Nanobody design against bacterial ribosomal protein uL6

Target, large ribosomal subunit protein uL6: MSRIGKKPITIPTGVEVTITGHSVAIKGPKGTLRREFPAEVKIAKEKDHLVCSIPPESDKAVRAKFGLVRSLLNNMVIGVTKGFTRELEVVGLGYKVKAEGPKVTFNIGYSHPVVFEPPKEVSLKVEPGAKQPGGLDVAARVIVTGIDKQMVGQVAADIRAIKPPCHYKGTGIRYAGEQVRIKEGKKLAA

Starting nanobody: QVQLQESGGGLVQAGGSLRLSCAASGSISSFRRMGWYRQAPGKQRELVAHSINAGPPKYADSVKGRFTISRDNAKNTVYLQMNSLKPEDTAVYYCNANTYALLGEPDNYWGQGTQVTVSS

Here is the predicted structure of the unmutated complex.
């Protein structure tokens, strides 16, 4: 195995990569992403690939940066081609979620509706919920989509934080597939 | 890029009220967190209140029930309504905001501060 230890990143058709010093811009069908990277990791464009390299005999900290840089570059390529998606489930009896243009309105047991406005780089889609065997039904699903993996993750986290899952009832907003631990409530003492 | 300007500070008697404003200018983007911090002389800067997008506001214990944060997205302005003011509220109040920035762009901004002085 190469001392680098990682395969090159394929540059798909329709993707353009520009490297200026330690700045890398990746342009694709869905948009453009740009980032500055640590100087310890050399990034080179070979015709159809991005290649990262570090000095031989690099220590553990530099090898960790190498892995991070490769992962970020790969995510940038995926982001500008396929995009990134996170799915949230809105769980609770009588809860309603409505899309109104780019905004989403949550009626989830607060005294007022809660309106979430995403940044323009992220789009939200509201999908029907589903019955769940052995659990509470999903009232609605919210699909978060964008080219920047970190921004998609942050938006999804902010939506979940509107009403995090209740450990007693299991109601609230959760990630699809999130395990929500339900506490037993019968042994409460003052 | 984005600039934050506080206003509404000043001198007020204990028990009185002030309303601070923070207006954003420049390249205006969707703000994620908007809030207020304060720093009294000789003390560390502390959170007073913030909200993250549509999430519920959070307040420091020392101001709960007296201060209310609100936002006007049409004006890109955040407010802090300060009621029942105490001398202990005397500090420089700073507006803070962050944005949903693209990877590698600045995403955190501070205002210059506005003085609030509460006399006995």
């Amino acid at each position: 195995m190469s001392r680098i230890g990682k395969k090159p990143i394929t540059i798909p058709t329709g993707v353009e990569v520009t490297i200026t010093g330690h700045s890398v811009a990746i342009k694709g069908p869905k948009g453009t992403l740009r980032r500055e990277f640590p100087a310890e990791v050399k990034i080179a464009k070979e015709k159809d690939h991005l290649v990262c390299s570090i000095p031989p005999e690099s220590d553990k900290a530099v090898r960790a940066k190498f892995g991070l840089v490769r992962s970020l570059l790969n995510n940038m390529v995926i982001g500008v081609t396929k995009g990134f998606t996170r799915e949230l489930e809105v769980v609770g009896l009588g809860y309603k979620v409505k899309a109104e243009g780019p905004k989403v309105t949550f009626n989830i047991g607060y005294s007022h509706p809660v309106v979430f406005e995403p940044p323009k780089e992220v789009s939200l889609k509201v999908e029907p919920g589903a019955k769940q065997p052995g659990g509470l039904d999903v009232a609605a699903r919210v699909i978060v989509t964008g080219i920047d993996k970190q921004m998609v993750g942050q938006v999804a986290a902010d939506i979940r934080a509107i009403k995090p899952p209740c450990h007693y009832k299991g109601t609230g907003i959760r990630y699809a597939g999130e395990q929500v631990r339900i506490k037993e409530g019968k042994k409460l003492a003052a | 890029q984005v600039q934050l300007q506080e206003s509404g500070g000043g001198l007020v008697q204990a028990g009185g009220s002030l309303r601070l404003s923070c207006a954003a200018s420049g390249s205006i983007s969707s703000f994620r967190r908007m809030g207020w911090y304060r720093q009294a002389p000789g003390k560390q800067r502390e959170l007073v209140a913030h909200s993250i997008n549509a999430g519920p506001p959070k307040y420091a214990d020392s101001v709960k029930g007296r201060f209310t944060i609100s936002r006007d997205n049409a004006k890109n302005t955040v407010y802090l309504q300060m009621n029942s003011l105490k001398p202990e509220d005397t500090a420089v109040y700073y507006c803070n905001a962050n944005t949903y920035a693209l990877l590698g762009e600045p995403d955190n901004y501070w205002g210059q501060g506005t003085q609030v002085t509460v006399s006995s």

The site spans the target's Q150–I162 helix, the neighbouring V114–E121 stretch, and a patch around R35, M76 and D148. The nanobody meets it with all three CDR loops. Residues are numbered sequentially along each chain, not by an antibody scheme. All structures and outcomes here are model predictions, untested by experiment.

Each step edits the parent sequence, meaning the best design so far. Edited residues belong to the nanobody, and the residues they contact belong to the target.

Step 1. The edits are N53F, L102F, L103G and E105R. N53 rests on F116 and hydrogen-bonds to the E117 backbone, L102 contacts E121 and M151, L103 contacts R35, M76 and D148, and E105 has no stable partner. Benchmarked against the parent sequence, the variant ranks about equally for predicted binding and is not kept. The pose shifts: F53 trades the hydrogen bond for packing on D158 and I162, F102 adds L33, I147 and D148, and G103 keeps only a backbone bond to D148. Gains and losses may cancel.

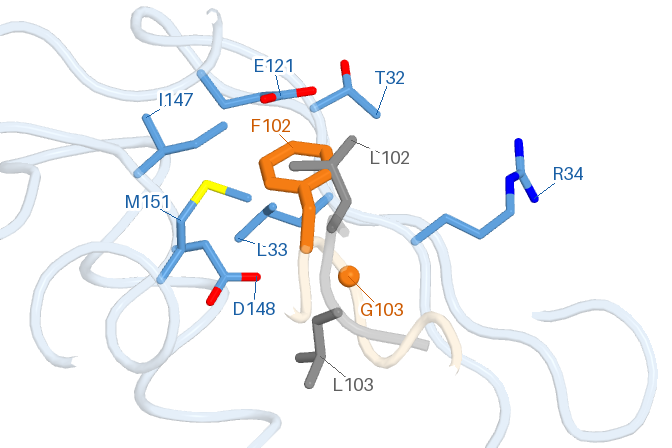
L102F and L103G near target L33, E121, D148 and M151, with old side chains in gray, new ones in orange and target residues in blue. Each close-up shows one of several predicted models, with close polar atoms joined by dashes; the discussion ignores those that don't recur across predictions.

Step 2. Consider I52L and A54G in CDR2, where I52 lies against D158 and A54 against F116. Predicted affinity is essentially neither raised nor lowered, so the parent sequence stays. L52 has no lasting contact and G54 only grazes V114 and V115, suggesting that the original contacts contribute little here.

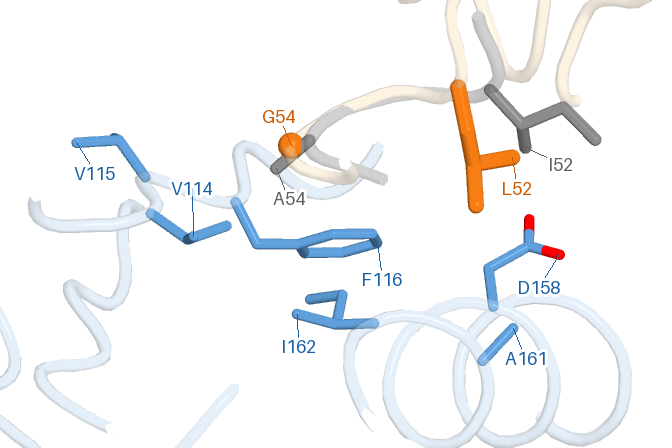
I52L and A54G near target V114, V115, F116 and D158.

Step 3. P56D replaces a proline that brushes A161 and I162, and L103F replaces the leucine on R35 and M76. From what the model says, the pair likely diminishes binding, and it is dropped. D56 just reaches H112, while F103 gives up M76 for L72 and D148. The ring may fit poorly, or aspartate may be unwelcome near nonpolar residues.

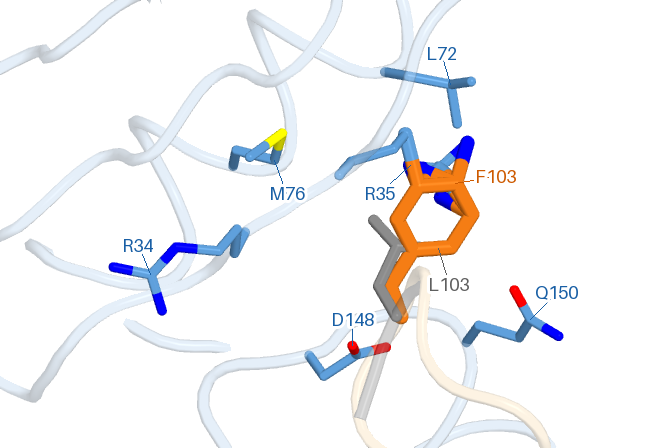
L103F near target R35, L72, M76 and D148.

Step 4. A101P and L102T change CDR3, where A101 skims M151 and L102 sits against E121 and M151. Basically, the pair pushes predicted binding sharply upward, and the variant becomes the parent sequence. P101 packs against Q150 and Q154, while T102 makes only light contact. The unedited L103 gains packing on L33 and D148 and a backbone hydrogen bond to R35. A stiffer loop with less bulk at 102 may seat this leucine better, though the edits' shares are unknown.

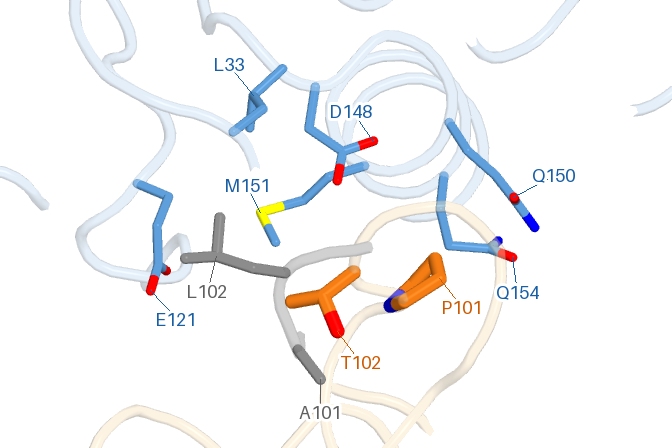
A101P and L102T near target D148, Q150, M151 and Q154.

Step 5. The edits are N53E and Y100S. N53 contacts F116 and E117, while Y100 lies across P119, M151, Q154 and V155 and hydrogen-bonds to D158. Against the parent sequence, the variant ranks far lower for predicted binding and is discarded. The model finds no reliable placement for it. Serine cannot cover the ring's broad, largely nonpolar footprint, and E53 might also be repelled by the target's E117.

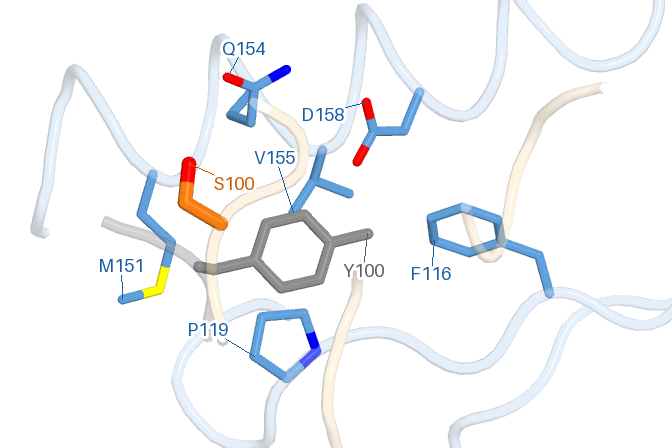
Y100S near target P119, M151, V155 and D158, with the variant overlaid on the parent's pose.

Step 6. Consider S30G and L103F. S30 now has no stable contact, while L103 nestles among L33, R35, M76 and D148, its backbone bonded to R35 and D148. Predicted affinity is lowered, and neither edit is kept. G30 grazes P119, and F103 reaches L72 but loses L33 and both backbone bonds. The larger ring plausibly displaces the loop, a cost that new hydrogen bonds from nanobody S29 and N73 apparently fail to offset.

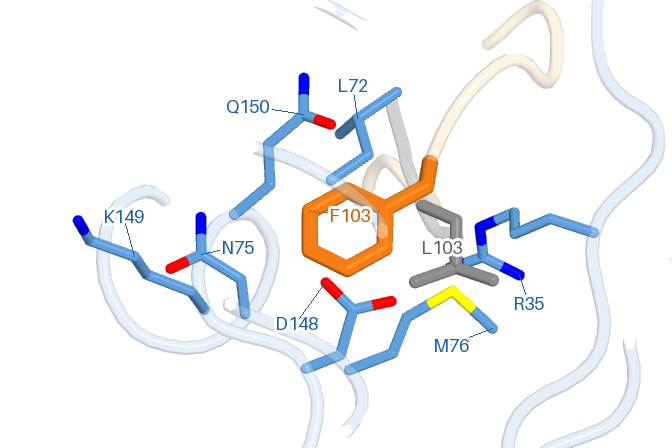
L103F near target R35, L72, M76 and D148.

Step 7. G55Y replaces a glycine in faint contact with I162, and Y100F removes the hydroxyl from the tyrosine bonded to D158. According to the model, the pair likely diminishes binding greatly, so the parent sequence stands. Y55 meets D158, A161 and I162. F100 keeps the ring's other contacts but loses D158, and L103 loses its backbone bond to R35. The missing hydroxyl, the bulk at 55, or both could be responsible.

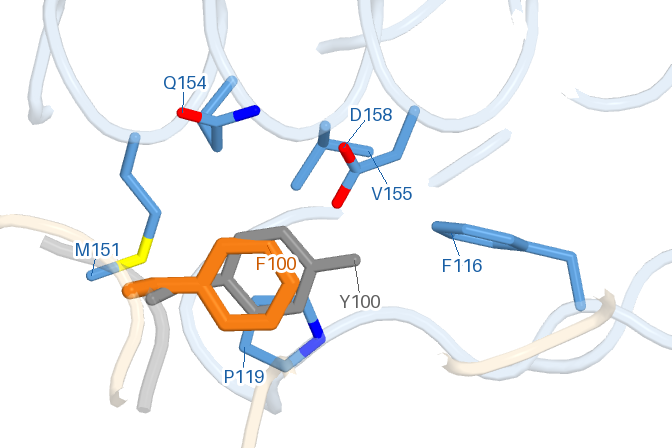
Y100F near target P119, M151, V155 and D158.

Step 8. G55L and P57L alter the same glycine beside I162 and a proline with no regular partner. The pair pushes predicted binding upward, and both edits are carried forward. L55 settles on D158 and A161, although Y100 stops packing against D158. Leucine may add useful coverage of the helix. L57 makes no steady contact, so any contribution from it is probably indirect.

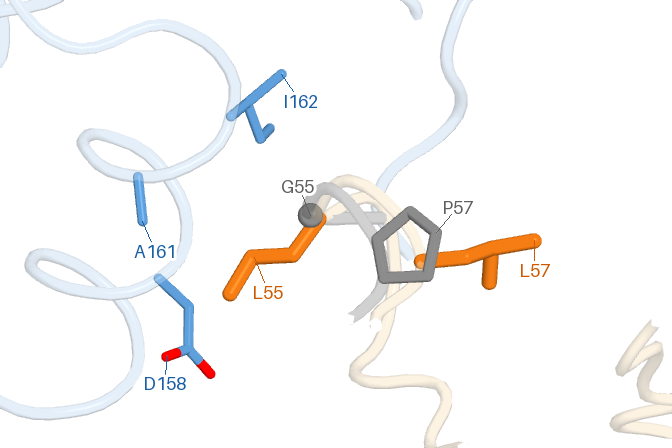
G55L and P57L near target D158, A161 and I162.

Step 9. The edits are S29R and Y100S. S29 brushes K120, and Y100 covers P119, M151, Q154 and V155. Compared with the parent sequence, the variant ranks far lower for predicted binding and is set aside. Again no dependable pose emerges. Y100S is shared with step 5, which makes loss of the ring the likeliest cause, though R29 could also repel K120.

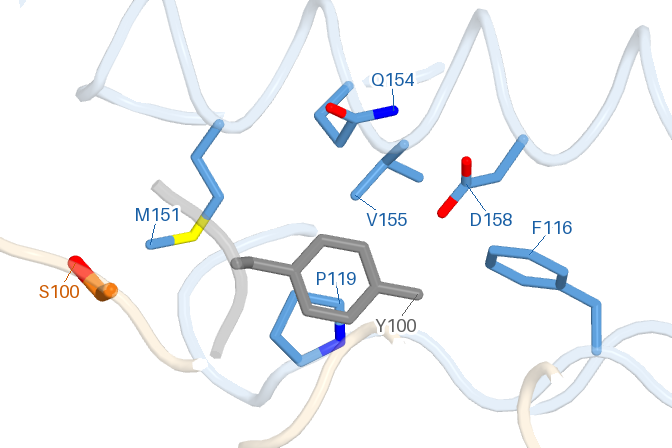
Y100S near target P119, M151, Q154 and V155, with the variant overlaid on the parent's pose.

Step 10. Consider S29V and P56M, where S29 lightly touches K120 and P56 now rests on I162. Predicted affinity falls steeply, and the parent sequence is retained. V29 finds no partner. M56 takes up D158 and A161, while L55 moves to V114 and I162, and A54 leaves F116 and I162. This rearrangement suggests that the proline helps hold CDR2 in shape.

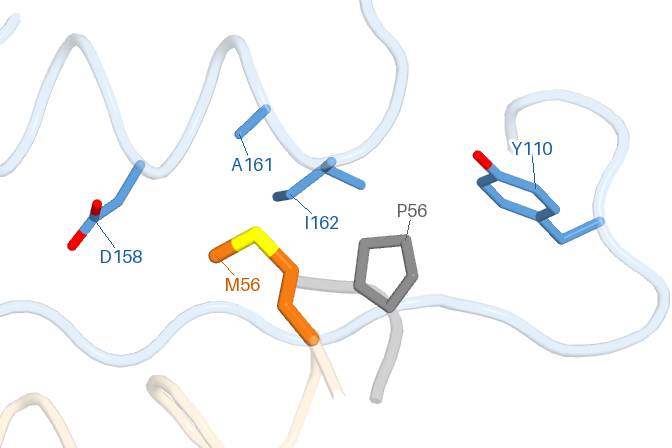
P56M near target D158, A161 and I162.

Step 11. S29N, N53H, L55V and Y100Q arrive together. S29 skims K120, N53 contacts F116 and E117, L55 lies on D158 and A161, and Y100 spans P119 and the helix. From what the model says, the set likely weakens binding severely, and it is dropped. With no trustworthy pose, contacts cannot explain the result, but it fits the earlier losses when position 100 lacks a ring.

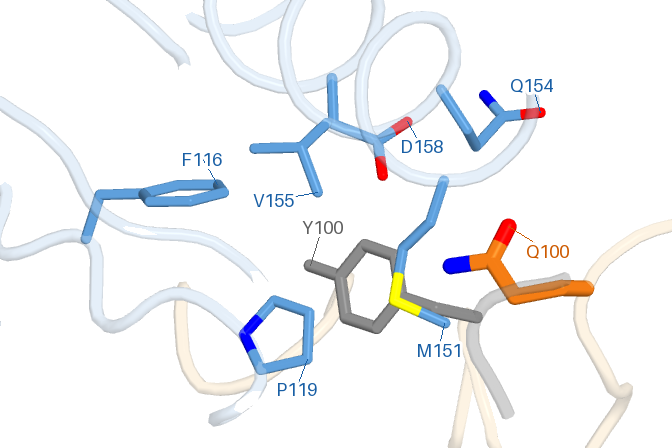
Y100Q near target P119, M151, Q154 and V155.

Step 12. The edits are S30G, I52V, A54P and L103F. S30 and I52 graze P119 and D158 respectively, A54 rests on F116 and I162, and L103 holds the patch around R35. Together they push predicted binding far downward, and none is kept. G30 and V52 lack steady contacts, while P54 adds V114 and V115. F103 reaches L72 and Q150 but loses L33, M76, D148 and its backbone bonds, making it a recurring suspect.

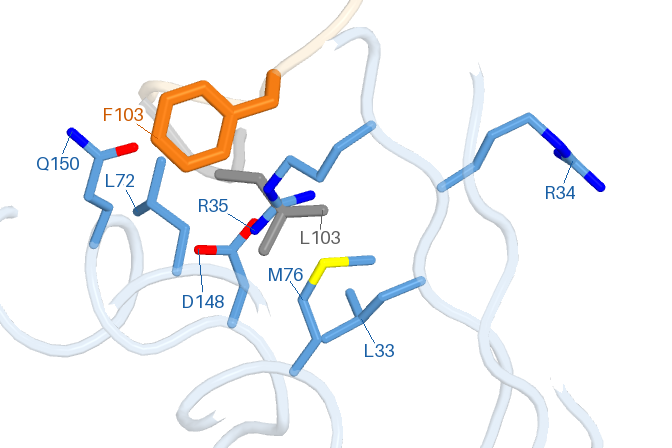
L103F near target L33, R35, L72, M76 and D148.

Step 13. The edits are S30L, N98A, E105L and P106S. S30 just reaches P119, and the other three have no stable target contact. Benchmarked against the parent sequence, the variant ranks higher for predicted binding and replaces it. L30 packs against E117 and P119, L105 against R35, and nanobody framework residue N73 hydrogen-bonds to E117. The leucines may extend the interface by covering proline and the nonpolar stems of charged side chains. A98 and S106 remain off the target, and no single edit can be credited.

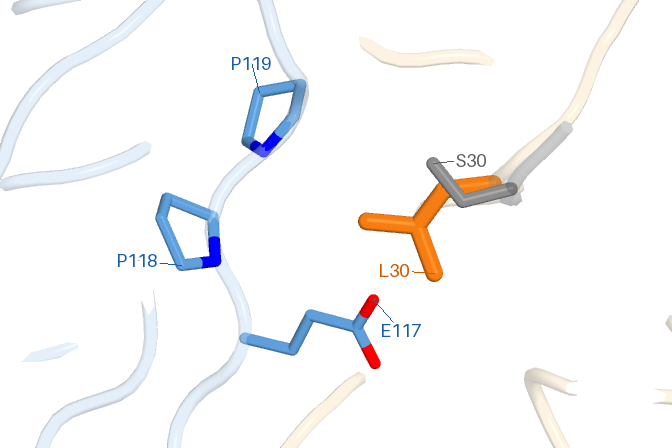
S30L near target E117, P118 and P119.

Step 14. Consider R32K, A54Y, T102S and L105N. R32 rests on Q154 and forms a salt bridge with D158, A54 contacts F116 and I162, T102 brushes D148 and M151, and L105 lies on R35. Predicted affinity is greatly lowered, so the parent sequence stays. K32 keeps the salt bridge but loses Q154, and Y54 loses I162. S102 and N105 hydrogen-bond to D148 and R35 respectively, while L103 loses M76 and its bond to D148. The new polar contacts seem not to compensate for lost packing.

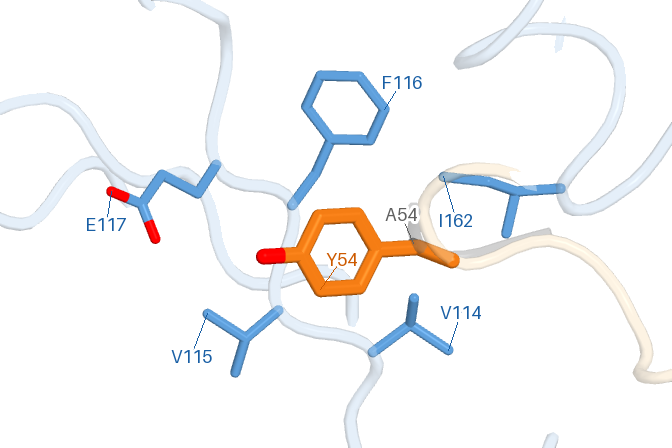
A54Y near target V114, F116 and I162.

Step 15. L55G, P101A, L105E and S106P restore starting residues. L55 contacts D158 and A161, P101 contacts Q150 and Q154, L105 contacts R35, and S106 has no partner. The model says the set likely diminishes binding, and it is not kept. G55 only grazes I162, A101 retains Q150 and bonds to Q154 through its backbone, and E105 makes no steady contact despite its charge complementing R35. Y100 regains its hydrogen bond to D158, but the lost packing probably matters more.

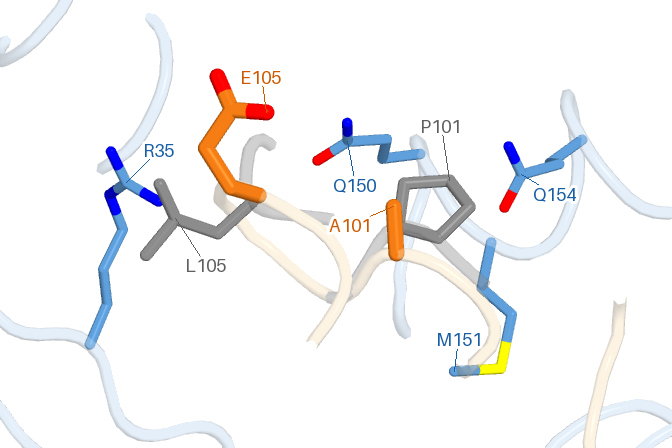
P101A and L105E near target R35, Q150, M151 and Q154.

The best design is the step 13 variant, with a confidently modelled interface and far better predicted binding than the start. It carries S30L, G55L, P57L, N98A, A101P, L102T, E105L and P106S.

Final nanobody: QVQLQESGGGLVQAGGSLRLSCAASGSISLFRRMGWYRQAPGKQRELVAHSINALPLKYADSVKGRFTISRDNAKNTVYLQMNSLKPEDTAVYYCNAATYPTLGLSDNYWGQGTQVTVSS

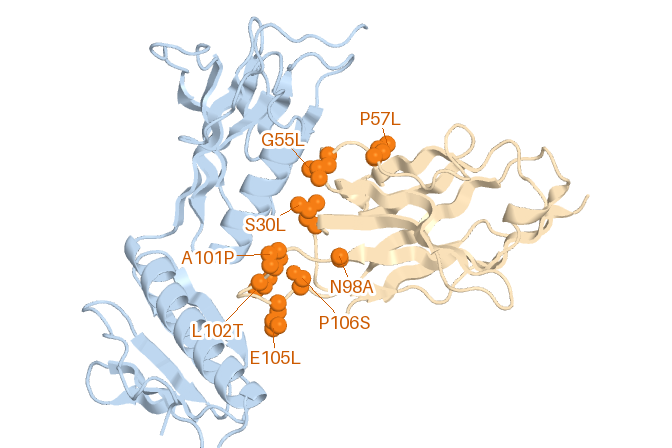
The final complex, with the target in pale blue, the nanobody in pale orange and side chains that differ from the start as orange spheres.

The predictions favor a binder with tyrosine at 100, lying across target P119, M151, Q154 and V155, and leucine at 103, among target L33, R35, M76 and D148 with its backbone free to hydrogen-bond. Proline at 101 with threonine at 102 appears to support this arrangement. Around that core, the favored design has arginine at 32 for target D158, asparagine at 53 for the E117 backbone, a small alanine at 54 on F116 and I162, and proline at 56. Leucines at 30, 55 and 105 cover target P119, A161 and R35 respectively.

The predictions argue most consistently against serine or glutamine at 100 and phenylalanine at 103. More tentatively, they disfavor replacing the proline at 56, putting tyrosine at 54 or 55, and trading packing for extra hydrogen bonds. Every edit came with others, so these preferences are inferences from combinations.